# Side-chain replacements in an antibody Fv modelled against a YdhG-like protein

The target is a bacterial YdhG-like domain-containing protein.

Target sequence: MPESDAAIAGRIHELVAEHAPQLTPKTWYSQPAYANKEGKVILFVESAAKFKTRYCTLGFSEDAALDDGEIWPTSFAVISVTAAVEKKIADLIVRAAG

Starting Fv, numbered sequentially along each chain: VH: QVQLVQSGAEVKKPGSSVKVSCKASGYTFRDTMIEWVRQAPGQGLEWMGIIWVILGIADYNQRFKGRVTITADESTSTAYMELSSLRSEDTAVYYCARTLGDSPGGMDLWGQGTLVTVSS VL: DIVMTQTPLSLSVTPGQPASISCRSSQSLLDKGKINYLHWYLQKPGQSPQLLIYEASNRFSGVPDRFSGSGSGTDFTLKISRVEAEDVGVYYCMQDAEVPFTFGQGTKLEIK

Backbone model:
Amino acid sequence: MPESDAAIAGRIHELVAEHAPQLTPKTWYSQPAYANKEGKVILFVESAAKFKTRYCTLGFSEDAALDDGEIWPTSFAVISVTAAVEKKIADLIVRAAG
Amino acid sequence: QVQLVQSGAEVKKPGSSVKVSCKASGYTFRDTMIEWVRQAPGQGLEWMGIIWVILGIADYNQRFKGRVTITADESTSTAYMELSSLRSEDTAVYYCARTLGDSPGGMDLWGQGTLVTVSS
Amino acid sequence: DIVMTQTPLSLSVTPGQPASISCRSSQSLLDKGKINYLHWYLQKPGQSPQLLIYEASNRFSGVPDRFSGSGSGTDFTLKISRVEAEDVGVYYCMQDAEVPFTFGQGTKLEIK
């Protein structure tokens, strides 16, 4: 069951604050984003309704520390934030933030 | 039914502060953003800042050099804008407006405006 | 800051005739080739602003179909196919791509 875009963004925000407090939240293209000390956006949340998708997107920029060989994921569909999903998102946040 | 209702007009002295309230009704307040826009007499619109109600994060127009503080109280469905160290050029109508995180984009619901007059 | 430039700043139109307002931004408002973070507002005399067009080309609910928006990136246009008396007021373009969000100077539309 999908949660609202706002609820998902809120949970991701709490996870960023807990697991990567060095990232600074900002408003970027009217969406929440999280930047490093150099001001580069590392991750962001895209609204399902605004982008007309059936899911929120948790996205990672090229400045995220997610490199893993020749291919790695940079965009994730989120329809709800269960305990299992929270753990996955937290692991991604820690890795991305470096 | 869906509306933003702002507090009444204020007359303030230079150097003081003003806090304008913006009460939401008829929709789910916590899921939205509230923006603040002002308009000096005979002038255009000037954006002041935004708050993401559910996140509690505010972003500001740095032109105000930290004189503006935007907050929200979910329990009362009310957003607030406080402007400190008032000057005569702060005389304006102050609007709050809702922005949905989804569609439509932009400020789709506006308060009625609050006239703040700063005079000696 | 992103500078928003509107032309003309004032427009006098005979009822029933078309009107066109240009808005230019100092940098692209297009995100990922998908959404232009450009909106149009009308402020009728004595009223709060009201949303007309969002994301460059989408008519907001209740806005008559004589209003249309077009453009992408840095150049945007609002058109009114047949101006009516109720259309008088000041039209503003606005960007919400980057903080601080900024408005154009406004275009005052009057009936000739």

All structures and all effects of sequence changes described here are predicted by computation, not measured.

(1) The first variant carries light-chain D31Y in CDR-L1, where the aspartate touches only target Y29. I would call this replacement a winner for predicted binding, by a large margin. The tyrosine lies against target W28, Y29, Q31, E46 and F51 and forms hydrogen bonds to Q31 and E46. It probably suits this site because its ring complements the aromatic residues while its hydroxyl reaches the polar ones. The variant becomes the parent sequence, against which further changes are judged.

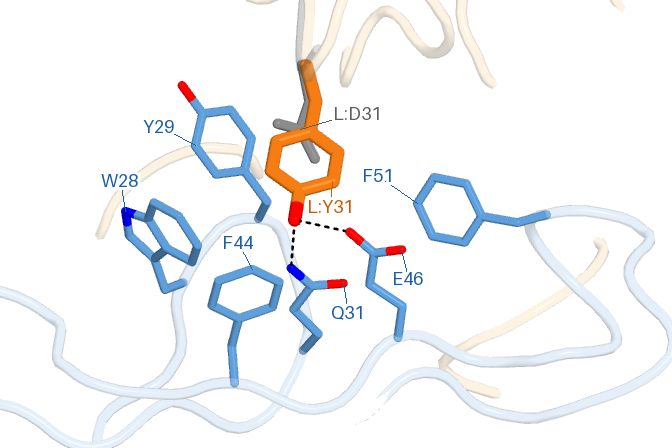
Light-chain D31Y beside target W28, Y29, Q31, E46 and F51, with the old side chain gray, the new one orange and target residues blue. Dashes in these pictures mark polar contacts in a single prediction; the discussion ignores those that don't recur across predictions.

(2) Light-chain Y31I puts a branched aliphatic residue in place of that tyrosine, with its aromatic packing and its bonds to target Q31 and E46. The variant is predicted to underperform the parent sequence greatly. Isoleucine reaches only target Y29, and light-chain A97 stops packing against that residue. Hydrophobic character alone appears insufficient here, and tyrosine stays.

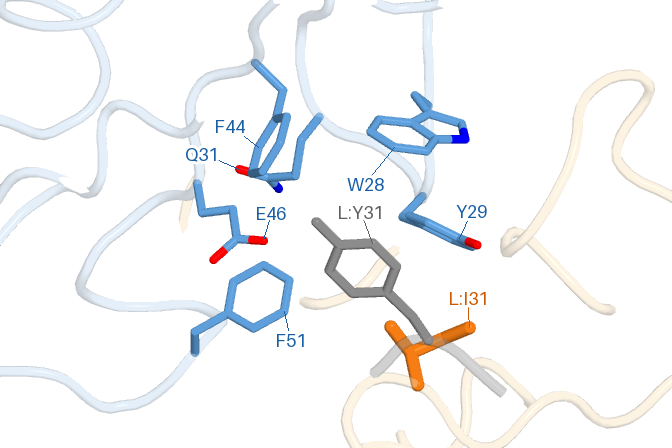
Light-chain Y31I with target W28, Y29, Q31, E46 and F51.

(3) Light-chain Y31F removes just the hydroxyl through which the tyrosine bonds to target Q31 and E46. With this replacement present, the hold on the target is expected to loosen. Phenylalanine still meets target W28, Y29, Q31 and F51, but loses both hydrogen bonds and all contact with E46. Since most of the ring packing survives, the hydroxyl seems to contribute in its own right, and the parent sequence keeps it.

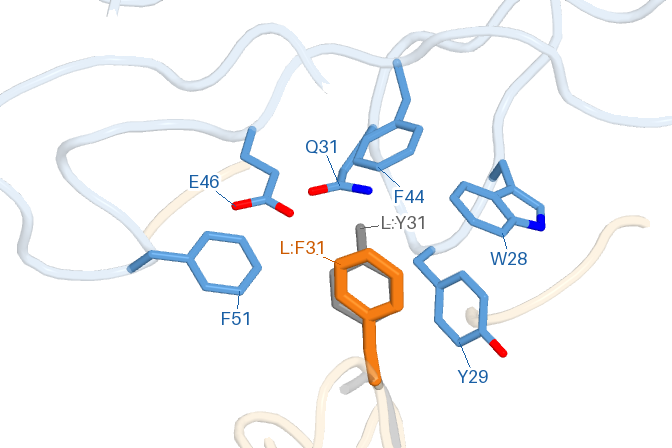
Light-chain Y31F among target W28, Y29, Q31, E46 and F51.

(4) Heavy-chain W52Y alters a CDR-H2 tryptophan that hydrogen-bonds to target T27 and rests against T27, S30, Q31 and P32. Modelled in complex with the target, the variant is seemingly a weaker binder. Tyrosine preserves the interactions with T27 but gives up the rest, probably because a single ring cannot cover the surface spanned by an indole. Added contacts elsewhere with target T27 and S30 do not compensate, and tryptophan is retained.

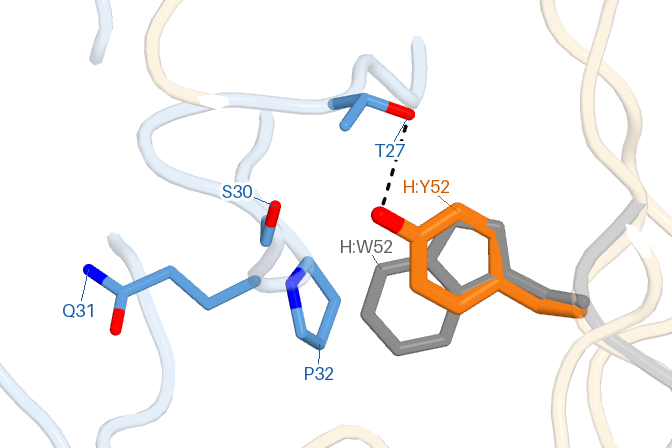
Heavy-chain W52Y with target T27, S30, Q31 and P32.

(5) Light-chain Y37F and D96L are made together. The CDR-L1 tyrosine bonds to the backbone of target Y29 and touches Y29, S30 and K50, while the CDR-L3 aspartate bonds to target S30 through both side chain and backbone. I would judge the pair a loser for predicted binding. The ring packing and a backbone bond to S30 persist, but both side-chain hydrogen bonds disappear, as does the salt bridge from light-chain E55 to target K50. These polar losses may explain the decline, although neither replacement can be blamed individually. Both are dropped.

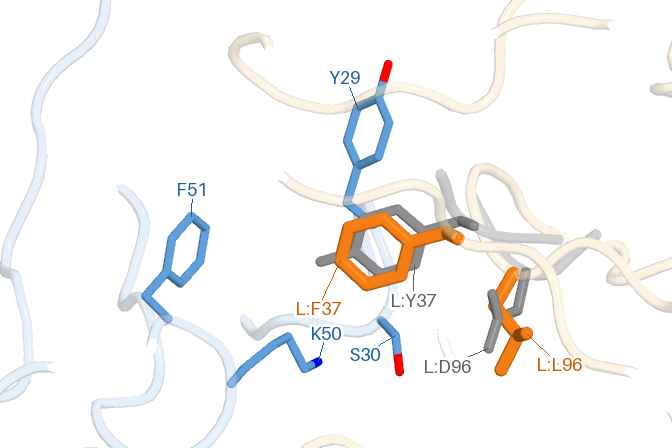
Light-chain Y37F and D96L near target Y29, S30, K50 and F51.

(6) Heavy-chain W52L exchanges the indole lying across target T27, S30, Q31 and P32 for a smaller aliphatic group. In the prediction, this variant falls far behind the parent sequence. Leucine touches only T27 and P32 and cannot supply the tryptophan's hydrogen bond, and heavy-chain D59 also loses one of its bonds to target T27. Reduced coverage and poorer hydrogen bonding probably act together, and the replacement is set aside.

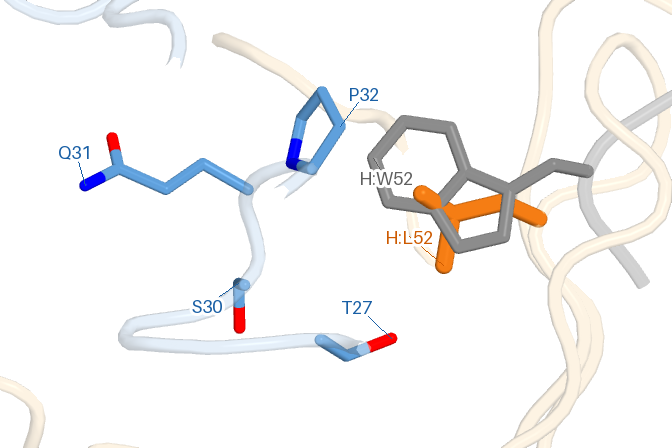
Heavy-chain W52L beside target T27, S30, Q31 and P32.

(7) Light-chain Y31H places a smaller polar ring where tyrosine contacts target W28, Y29, Q31, E46 and F51. Provided histidine occupies this position, the modelled hold on the target loosens greatly. Only the contacts with Y29 and F51 remain. Histidine can form hydrogen bonds, but it seems too short to reach the tyrosine's partners, and the parent sequence stands.

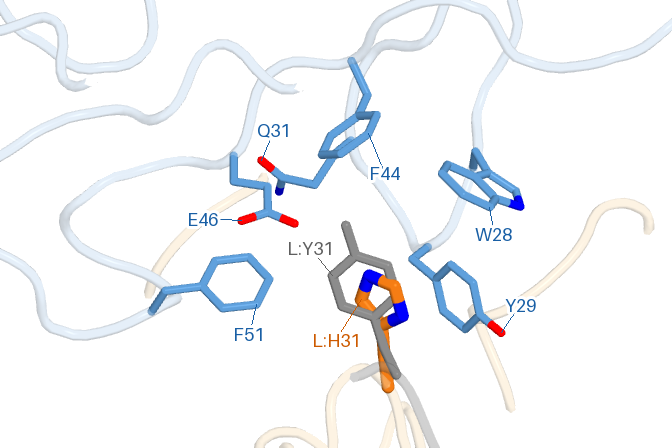
Light-chain Y31H with target W28, Y29, Q31, E46 and F51.

(8) Heavy-chain W52L is now combined with heavy-chain L55T, also in CDR-H2. The tryptophan covers target T27 and S30 to P32, and the original leucine leans on H13 in a target helix. The modelled complex suggests a much weaker binder. Threonine maintains the H13 contact, whereas the new leucine merely grazes P32. W52L alone already carries a large penalty, so the effect of L55T cannot be read from this pair. Neither is kept.

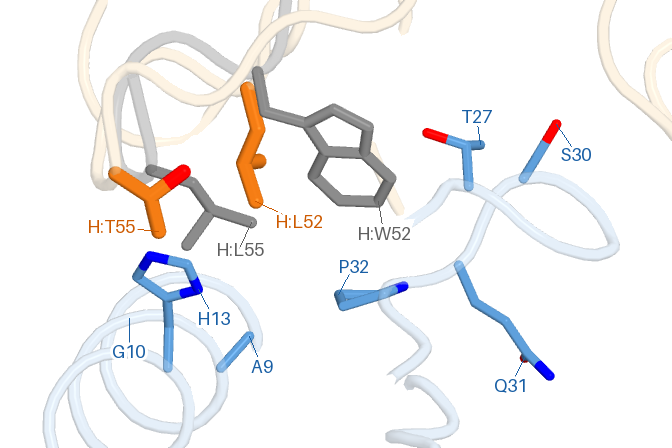
Heavy-chain W52L and L55T with target H13, T27, S30, Q31 and P32.

(9) Heavy-chain L55G deletes the side chain resting on target H13, and light-chain Y31W enlarges the residue bonded to target Q31 and E46. I would call the combination a loser for predicted binding, by a wide margin. The complex cannot be modelled reliably, so no contacts are available to explain the result or to divide it between the replacements. The parent sequence is unchanged.

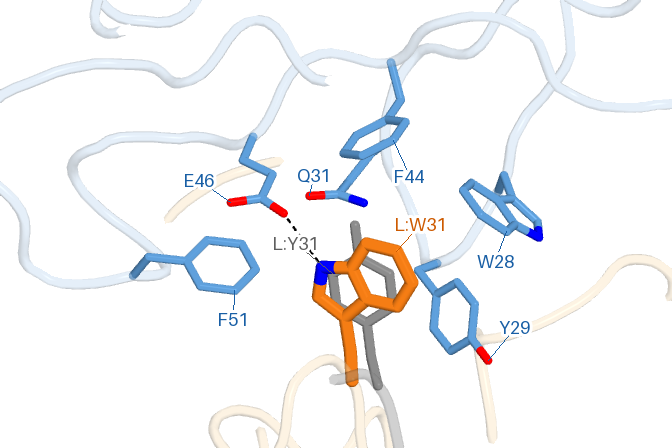
Light-chain Y31W with target W28, Y29, Q31, E46 and F51.

(10) Heavy-chain D102Y changes a CDR-H3 aspartate that touches target A49 and K50 and sits near the like charge of target D5. The variant is predicted to outperform the parent sequence. Tyrosine packs against target D5, A6, A9 and S47, and its backbone bonds to S47. Heavy-chain P104 takes up contact with A49 and K50, although light-chain E55 loses its salt bridge. Added packing, perhaps helped by relief of charge repulsion, is the likely benefit in this setting. D102Y is carried forward.

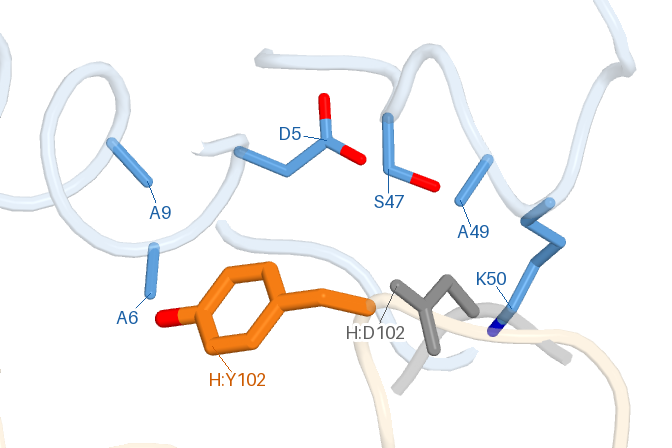
Heavy-chain D102Y among target D5, A6, A9, S47, A49 and K50.

(11) Heavy-chain I57F and G101F introduce two phenylalanines. The CDR-H2 isoleucine touches target H13 and P25, and the CDR-H3 glycine makes a backbone hydrogen bond to target K50. With both replacements present, the hold on the target is expected to tighten. Heavy-chain F57 lies on target P25 and K26, while heavy-chain F101 gains target D5, A9, Q31, P32 and S47 in exchange for the backbone bond. Its neighbour Y102 now touches only target A49. Filling space that glycine leaves empty is a plausible source of the gain, but the two replacements are not tested separately. Both join the parent sequence.

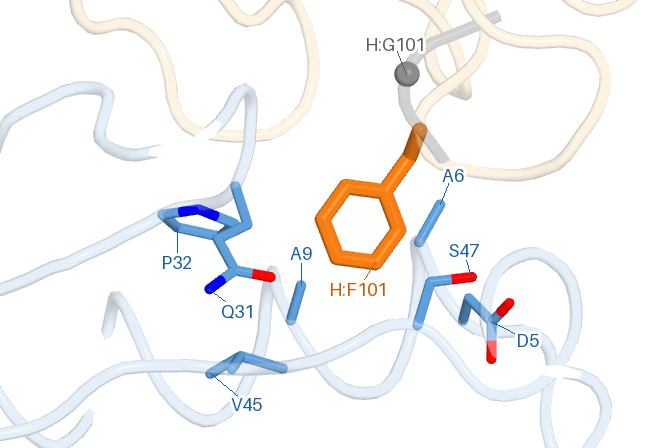
Heavy-chain G101F with target D5, A9, Q31, P32, V45 and S47.

(12) Heavy-chain Y102D restores the aspartate at a position whose only remaining partner is target A49. Modelled with the target, this variant is seemingly no different as a binder. Aspartate keeps that contact and again lies close to target D5, at no evident cost. The tyrosine's earlier advantage may therefore have come mainly from packing that heavy-chain F101 now supplies. Y102 remains in the parent sequence.

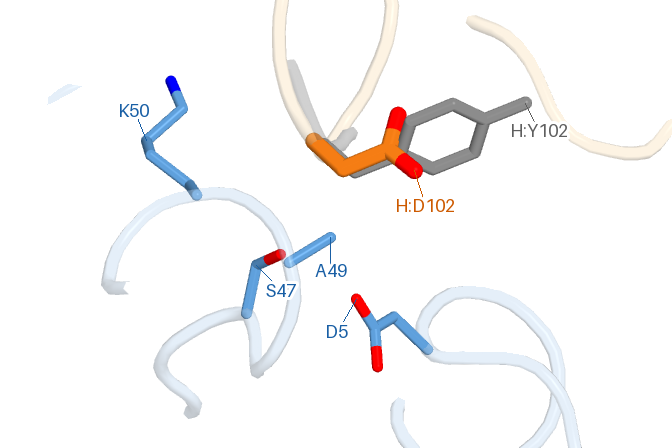
Heavy-chain Y102D near target D5, S47, A49 and K50.

(13) Light-chain Y37M replaces the ring that touches target Y29 and S30, along with the hydroxyl bonded to the Y29 backbone. I would call it neutral for predicted binding. Methionine retains only the packing against Y29, while light-chain K32 gains contact with target F44. The hydrogen bond thus appears dispensable here, which cautions against attributing the decline in variant 5 to its loss. The replacement is not adopted.

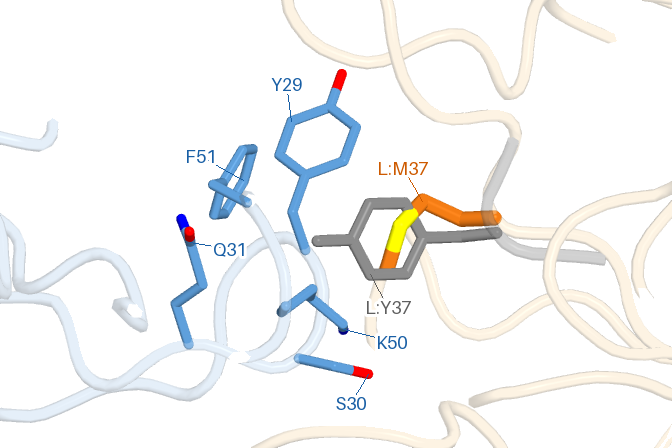
Light-chain Y37M beside target Y29, S30, Q31, K50 and F51.

(14) Heavy-chain S103D adds a negative charge to CDR-H3, where the serine only brushes target K50. In predicted binding, the variant roughly matches the parent sequence. Aspartate forms a salt bridge with target K52, but the attraction may be offset by the cost of stripping water from the charged groups. Serine is retained.

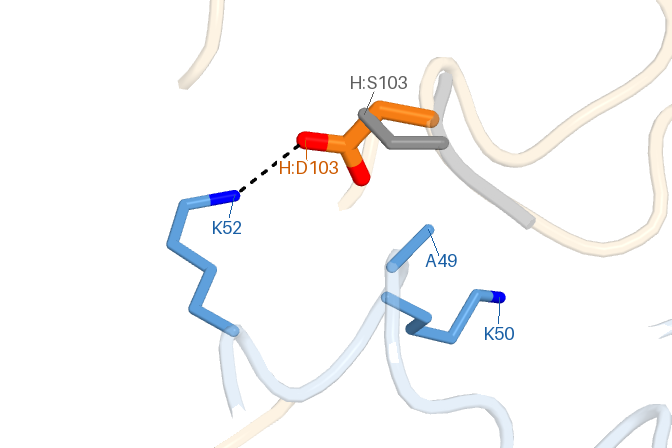
Heavy-chain S103D with target A49, K50 and K52.

(15) Heavy-chain Y102R is paired with light-chain F101W in CDR-L3; the original residues touch target A49 and T27, respectively. When both are present, the hold on the target is predicted to loosen. Arginine still meets A49, tryptophan adds target S30 to the T27 contact, and heavy-chain F101 gains target V45. These contacts do not account for the decline, and neither replacement is kept.

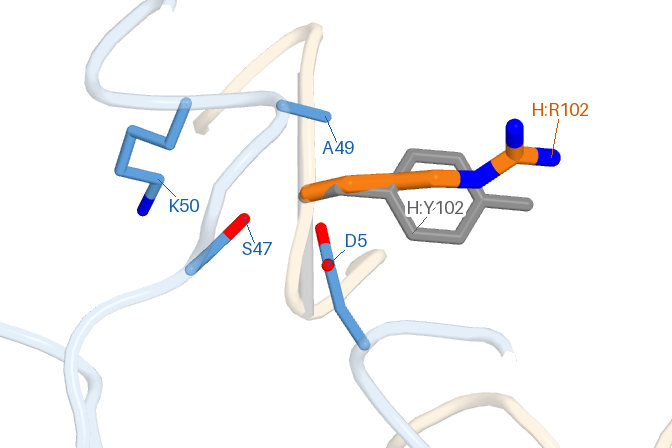
Heavy-chain Y102R near target D5, S47, A49 and K50.

(16) Light-chain Y31L substitutes leucine for the tyrosine that packs among target W28, Y29 and F51 and bonds to Q31 and E46. In the modelled complex, the variant appears to be a weaker binder. Leucine keeps only Y29 and F51, presumably because it lacks both the reach and the polar tip of tyrosine. The parent sequence is left as it is.

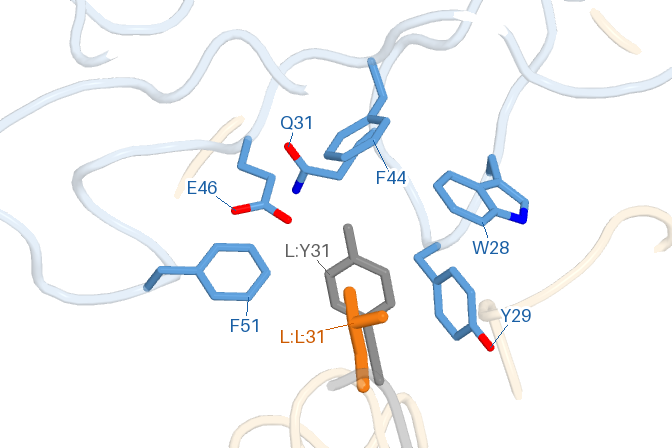
Light-chain Y31L with target W28, Y29, Q31, E46 and F51.

The best design overall is variant 11, which carries light-chain D31Y and heavy-chain I57F, G101F and D102Y. Its interface is modelled with confidence, and it is predicted to bind far better than the starting Fv.

Final sequence: VH: QVQLVQSGAEVKKPGSSVKVSCKASGYTFRDTMIEWVRQAPGQGLEWMGIIWVILGFADYNQRFKGRVTITADESTSTAYMELSSLRSEDTAVYYCARTLFYSPGGMDLWGQGTLVTVSS VL: DIVMTQTPLSLSVTPGQPASISCRSSQSLLYKGKINYLHWYLQKPGQSPQLLIYEASNRFSGVPDRFSGSGSGTDFTLKISRVEAEDVGVYYCMQDAEVPFTFGQGTKLEIK

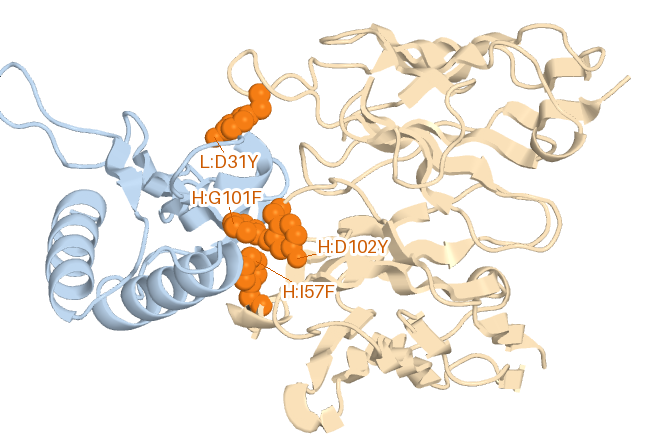
The whole final complex, with the target pale blue, the binder pale orange and side chains that differ from the start as orange spheres.

The predictions favor two aromatic anchors most clearly. Light-chain position 31 calls for tyrosine, whose ring meets target W28, Y29 and F51 while its hydroxyl bonds to Q31 and E46. Heavy-chain position 52 calls for tryptophan, which is broad enough to cover target S30 to P32 while bonding to T27. Around them, heavy-chain D59 and light-chain D96 and A97 hydrogen-bond to target T27, S30 and Y29, respectively, and light-chain K32 and E55 form salt bridges with target E46 and K50, although none of these is tested alone.

The predictions also favor an aromatic side chain from CDR-H3 against target D5, A9 and S47. Heavy-chain F101, introduced together with heavy-chain F57, fills that role in the final design, after which heavy-chain position 102 accepts tyrosine or aspartate. Methionine at light-chain position 37 and aspartate at heavy-chain position 103 are likewise tolerated. The changes to avoid are those that shrink either anchor or remove its hydrogen-bonding group, and an extra contact or salt bridge elsewhere should not be assumed to improve predicted binding.